# Nanobody swaps at an acidic patch on McrB

An aspartate sits in the middle of this site on McrB, a bacterial mitomycin resistance protein, surrounded by glutamates, an arginine and several nonpolar residues. The binder was a nanobody, numbered sequentially along its chain. All structures and binding outcomes here were computed, and none was tested experimentally.

Target: MKKAAIAAQALHLQQIPNIGPAMVKDFHLLGIRQCTDLIGENPYALYERLCELTATRHDPCVIDTFISAVRFMEGAPARPWWHYTEERKKTLSLRGK

Starting nanobody: QVQLQESGGGLVQAGGSLRLSCAASGTGFSINKMGWYRQAPGKEREFVAAIVDDGRTFYADSVKGRFTISRDNAKNTVYLQMNSLKPEDTAVYYCAVLVLDRRSLILIDYWGQGTQVTVSS

The two are predicted to dock like this:
Amino acid sequence: MKKAAIAAQALHLQQIPNIGPAMVKDFHLLGIRQCTDLIGENPYALYERLCELTATRHDPCVIDTFISAVRFMEGAPARPWWHYTEERKKTLSLRGK
Amino acid sequence: QVQLQESGGGLVQAGGSLRLSCAASGTGFSINKMGWYRQAPGKEREFVAAIVDDGRTFYADSVKGRFTISRDNAKNTVYLQMNSLKPEDTAVYYCAVLVLDRRSLILIDYWGQGTQVTVSS
């Protein structure tokens, strides 16, 4: 499936950069069904709700992927998910996690 | 359950203005996001504007600078001020509300019935 270059071109969740079939299942579990549902969402809150819904502590890179998806839908350029890893580590360190 | 009441559509000449409103009512919900979509005959529904619970607003490029979304938190009502209307803005406009269900932790979409906006040239 061709990835969208900008948010306006994303018609399906899997067109969002870094988002594969497994992440689409996670989005559906959270109640995110269309790309514009991601606008304004907090990626850390999405992660915590996912962990609670699945009774599983997911790999922290899932947070990076959520950050990537939310920011892309809010207008950021397409970036690999690992672009956000240092931000996530800093944010979790400040929250004592 | 969330119930939506839309109003404000109608017929207007090109260059004119309309103001849409959508009131959300019900109990046991937290509104995450409110917004507007539109669908012209033979086209897919498209995003128009949204306002999130922290006050940030987002617009489709096609309406930016002409449309303004706003919210009255006390009334759980979202407004869309549409200025400088063009014939291509002709569509059914749908209010959409994204609710976080605190019991299930799932986001739920609620949609209004739609209101017709017709812009004559």

The nanobody's CDR3 lay along target Leu30, Asp37 and the Arg49 helix. Its CDR2 covered target Ile39, Gly40 and Glu74, while CDR1 and the framework met the stretch from target Thr36 to Glu41. Every swap below was in the nanobody.

## N32T/L98R/L100Y

Predicted binding for N32T/L98R/L100Y was stronger than for the starting design. In CDR3, Leu98 had simply rested against target Asp37, whereas Arg98 added a hydrogen bond to its backbone and salt bridges to it and target Glu41. Tyr100 kept the leucine's contact with target Arg49, and Thr32 in CDR1 gave up a hydrogen bond to Glu41. No swap could be credited alone, and all three entered the current lead.

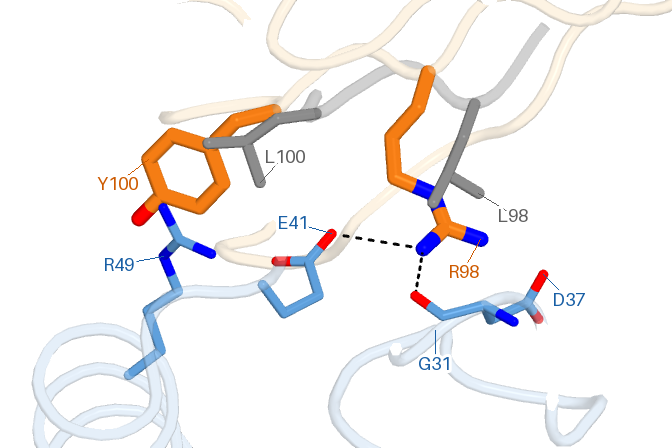
L98R/L100Y near target Gly31, Asp37, Glu41 and Arg49, with old side chains gray, new ones orange and target residues blue. Each close-up shows one of several predicted models, with close polar atoms joined by dashes; the description keeps to bonds found in a majority of the models.

## R56H

With R56H, modelled binding deteriorated relative to the current lead. Arg56 in CDR2 had formed a salt bridge with target Glu74 and a hydrogen bond to the target's Gly40 backbone. Histidine, shorter and mostly uncharged, held no lasting contact.

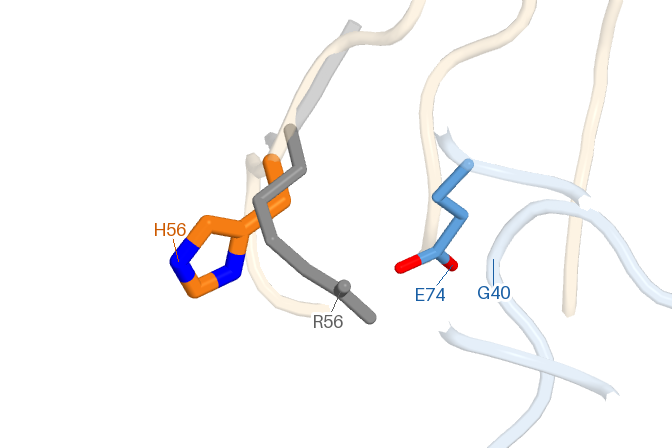
R56H beside target Gly40 and Glu74.

## D109N

D109N was predicted to enhance affinity. Asp109 in CDR3 had placed a negative charge near target Asp37, and the similarly sized amide hydrogen-bonded to it instead, probably turning repulsion into attraction. Nearby hydrogen bonds also shifted, with nanobody Tyr37 gaining one to target Gln34. The swap was carried forward.

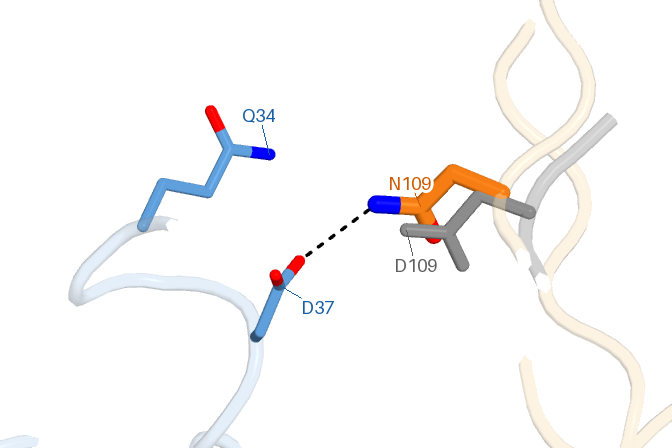
D109N beside target Gln34 and Asp37.

## R56N

The computed effect of R56N on binding was detrimental. Asparagine kept neither of the arginine's links to target Gly40 and Glu74. As with histidine, it probably lacked the reach and charge.

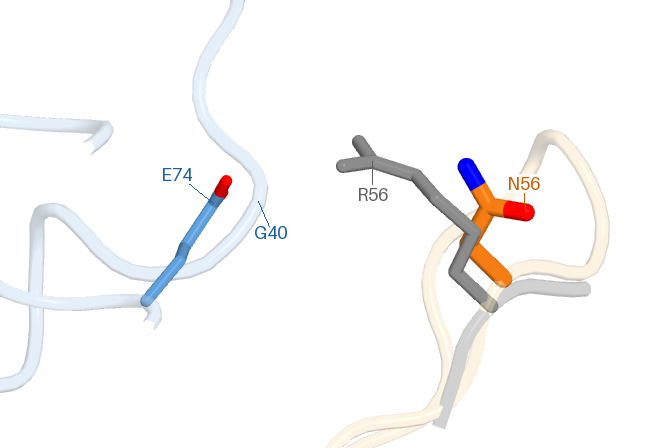
R56N beside target Gly40 and Glu74.

## R98Q/N109D

Following R98Q/N109D, the target was expected to be bound less well than by the current lead. Gln98 only grazed target Asp37 and Glu41, losing both salt bridges, while Asp109 brought back the like charge near Asp37. The reversal at 109 could have explained the decline by itself.

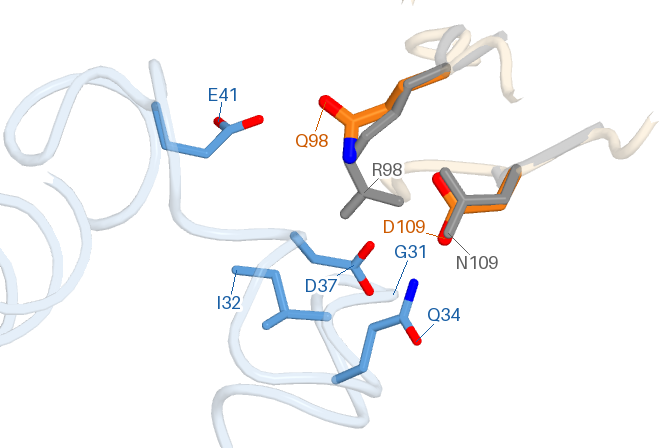
R98Q/N109D among target Gly31, Ile32, Gln34, Asp37 and Glu41.

## V52E/Y100F/L107Y

Predicted binding for V52E/Y100F/L107Y fell far below the current lead's. The variant could not be placed reliably, so its contacts were unknown. Previously, nanobody Val52 had brushed target Gly40, Tyr100 had hydrogen-bonded to target Arg49, and Leu107 had paired backbones with target Leu30. Added acid, a lost hydroxyl or extra bulk could each have contributed.

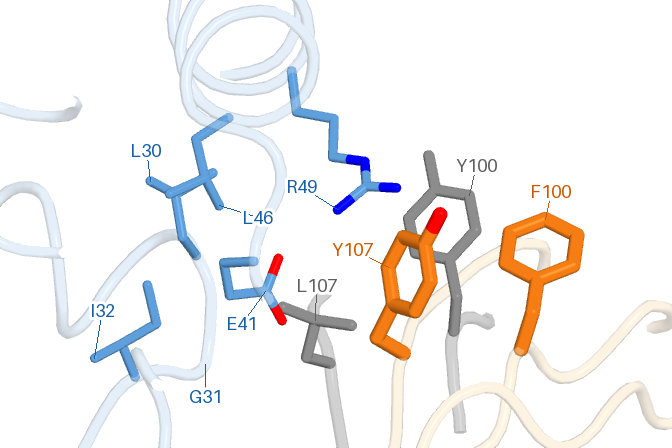
L107Y and Y100F laid onto the earlier design's pose, near target Leu30, Gly31, Ile32, Glu41, Leu46 and Arg49.

## S104T/I106N/N109D

With S104T/I106N/N109D, modelled binding deteriorated sharply. In CDR3, Asn106 traded the isoleucine's nonpolar contact with target Leu30 for a hydrogen bond to target Arg49, and position 104 remained marginal. Asp109 lost the hydrogen bond to target Asp37. New polar contacts elsewhere apparently did not compensate.

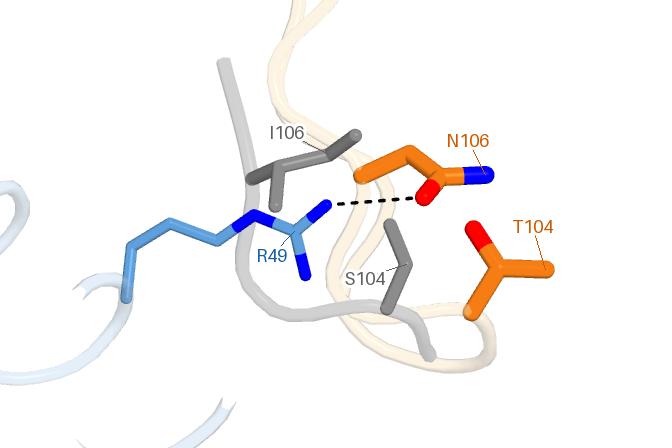
I106N and S104T near target Arg49, with the old binder laid onto the new pose.

## R56L/S104V/L105F

R56L/S104V/L105F was predicted to reduce affinity. Phe105 lay against target Glu52 and Leu53 as the leucine had, and Val104 still only skimmed Leu53. Leu56 lost both of the arginine's contacts, the likeliest cause given the single swaps there.

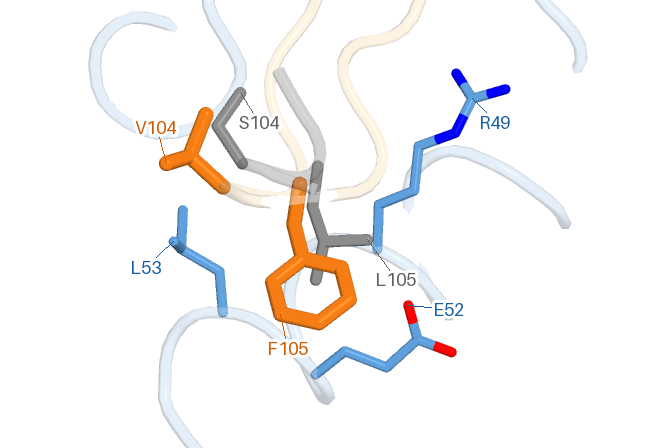
L105F and S104V near target Arg49, Glu52 and Leu53.

## F58L

The computed effect of F58L on binding was strongly detrimental. Leucine at this CDR2 position still touched target Ile39 and Glu74, and only the hydrogen bond from nanobody Tyr37 to target Gln34 disappeared. The contacts hardly explained so large a drop, though a flat ring may have fitted this surface better.

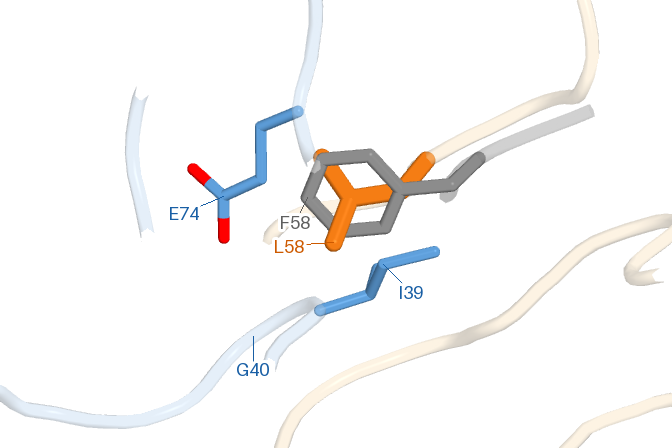
F58L against target Ile39, Gly40 and Glu74.

## R98N/Y100D

Following R98N/Y100D, the target was expected to be bound more weakly. Asp100 formed a salt bridge with target Arg49 but gave up the ring's packing. Asn98 lost the arginine's salt bridges, and nanobody Asn109 lost its hydrogen bond to target Asp37. The two swaps' effects could not be separated.

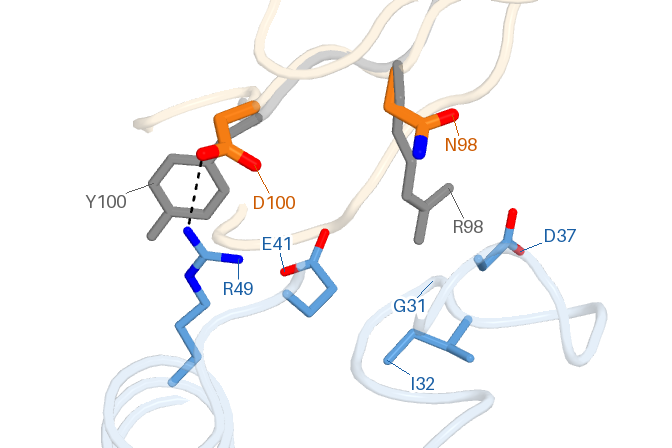
R98N/Y100D among target Gly31, Ile32, Asp37, Glu41 and Arg49.

## F29S/R98D

Predicted binding for F29S/R98D rose above the current lead's. Position 29 in CDR1 made no lasting contact before or after, and Asp98 replaced two salt bridges with a like charge near target Asp37, so neither explained the gain directly. Nanobody Tyr100, however, now lay against target Glu41 and hydrogen-bonded to it, perhaps using room the arginine had vacated. Both swaps were carried forward.

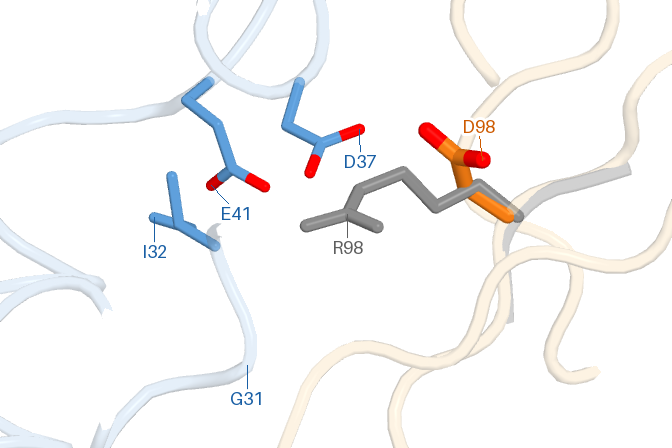
R98D near target Gly31, Ile32, Asp37 and Glu41.

## N109W

With N109W, modelled binding deteriorated steeply. Tryptophan leaned on target Asp37 without the amide's hydrogen bond, and nanobody Tyr100 lost its own to target Glu41. The large ring probably disturbed this polar cluster.

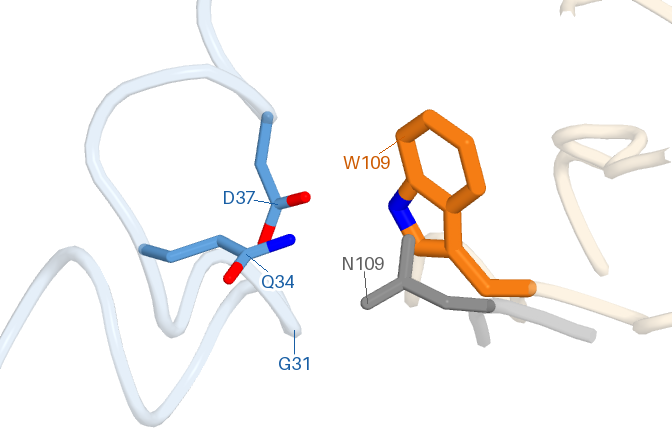
N109W near target Gly31, Gln34 and Asp37.

## F58K

F58K was predicted to reduce affinity greatly. Phe58 had covered target Ile39, Gly40 and Glu74, and the lysine variant had no dependable binding position. A charge complementary to Glu74 seemed no substitute for the ring.

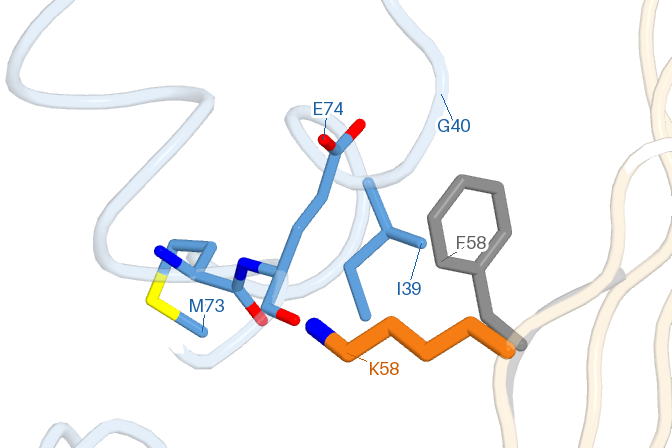
F58K laid onto the earlier design's pose, near target Ile39, Gly40, Met73 and Glu74.

## V52P/F58Y/L105W

The computed effect of V52P/F58Y/L105W on binding was unfavorable. Tyr58 preserved the ring's contacts and added a hydrogen bond to target Glu74. However, Pro52 loosened the contact with target Gly40, and nanobody Arg56 lost its hydrogen bond there. Trp105 met target Arg49 instead of Glu52. Tyrosine's own effect remained unknown.

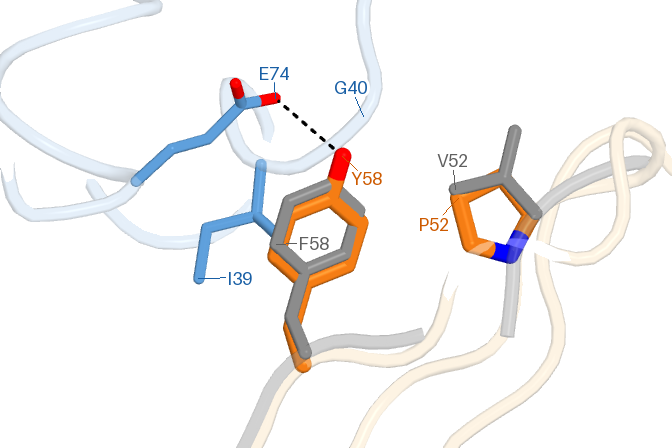
F58Y and V52P near target Ile39, Gly40 and Glu74.

## K33Q/R56N/Y100W

Following K33Q/R56N/Y100W, the target was expected to be bound far less well, and no trustworthy pose emerged. The swaps replaced Lys33, which had hydrogen-bonded to the target backbone at Thr36 and Ile39, along with Arg56 and the Tyr100 that spanned target Glu41 and Arg49. R56N alone had cost less in an earlier lead, suggesting the others added to the loss.

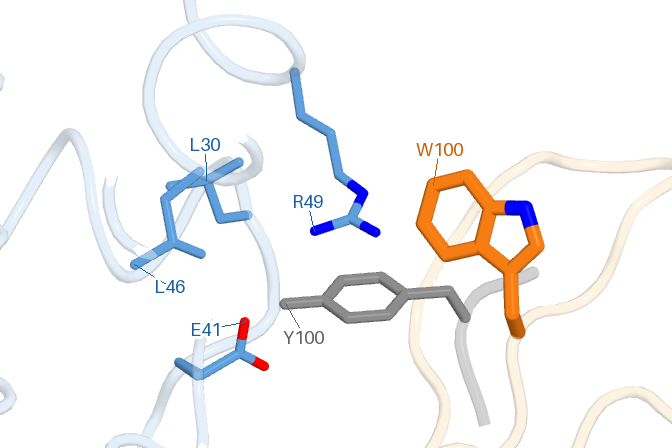
Y100W laid onto the earlier design's pose, near target Leu30, Glu41, Leu46 and Arg49.

## V52G/F58S

Predicted binding for V52G/F58S was much weaker than for the current lead, with an uncertain pose. Both swaps shrank side chains that had covered target Gly40, probably stripping CDR2 of much of its packing surface.

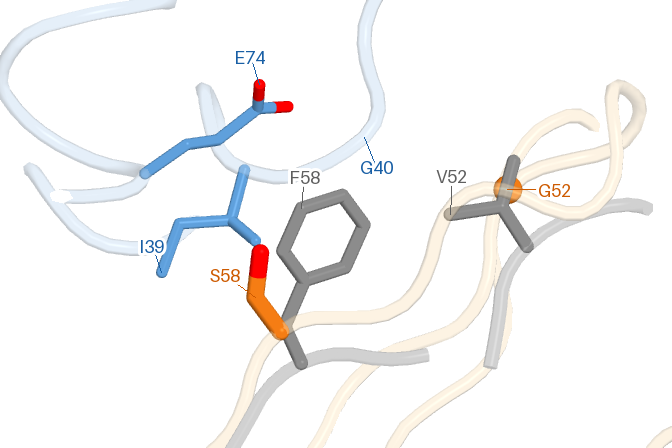
V52G/F58S near target Ile39, Gly40 and Glu74.

## What the predictions favor

The best design carried F29S/N32T/R98D/L100Y/D109N, with position 98 reached from the original leucine by way of arginine. Its modelled interface was confident, and its predicted binding far exceeded the starting design's.

Final nanobody: QVQLQESGGGLVQAGGSLRLSCAASGTGSSITKMGWYRQAPGKEREFVAAIVDDGRTFYADSVKGRFTISRDNAKNTVYLQMNSLKPEDTAVYYCAVDVYDRRSLILINYWGQGTQVTVSS

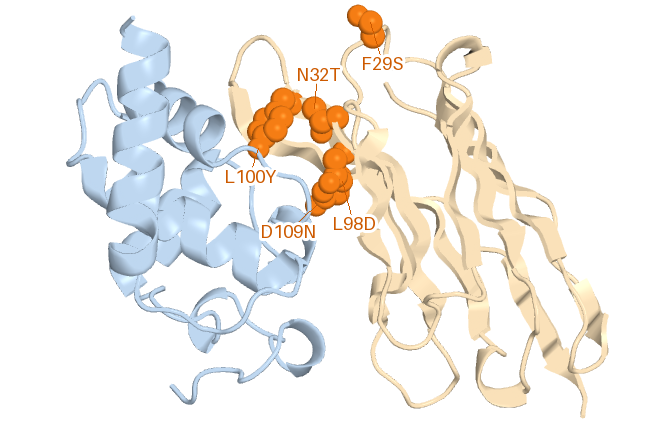
The final complex, with the target pale blue, the nanobody pale orange and side chains that differ from the start as orange spheres.

Single swaps gave the firmest guidance. The predictions favored a long, positive arginine at nanobody position 56 for target Gly40 and Glu74, an aromatic ring at 58 over target Ile39 and Gly40, and a small neutral hydrogen-bond donor at 109 for target Asp37.

Less directly, they supported Lys33 against the target backbone, Tyr100 across target Glu41 and Arg49, and nonpolar side chains at nanobody 52 and 105 to 107. Framework Tyr37 and Phe47 contacted target Thr36 but were never varied. Position 98 did not need a positive charge, although aspartate's own contribution was unresolved.

The predictions argued against shortening Arg56, removing the ring at 58, or putting acid or bulk at 109. Charge matching alone was a poor guide to this acidic site.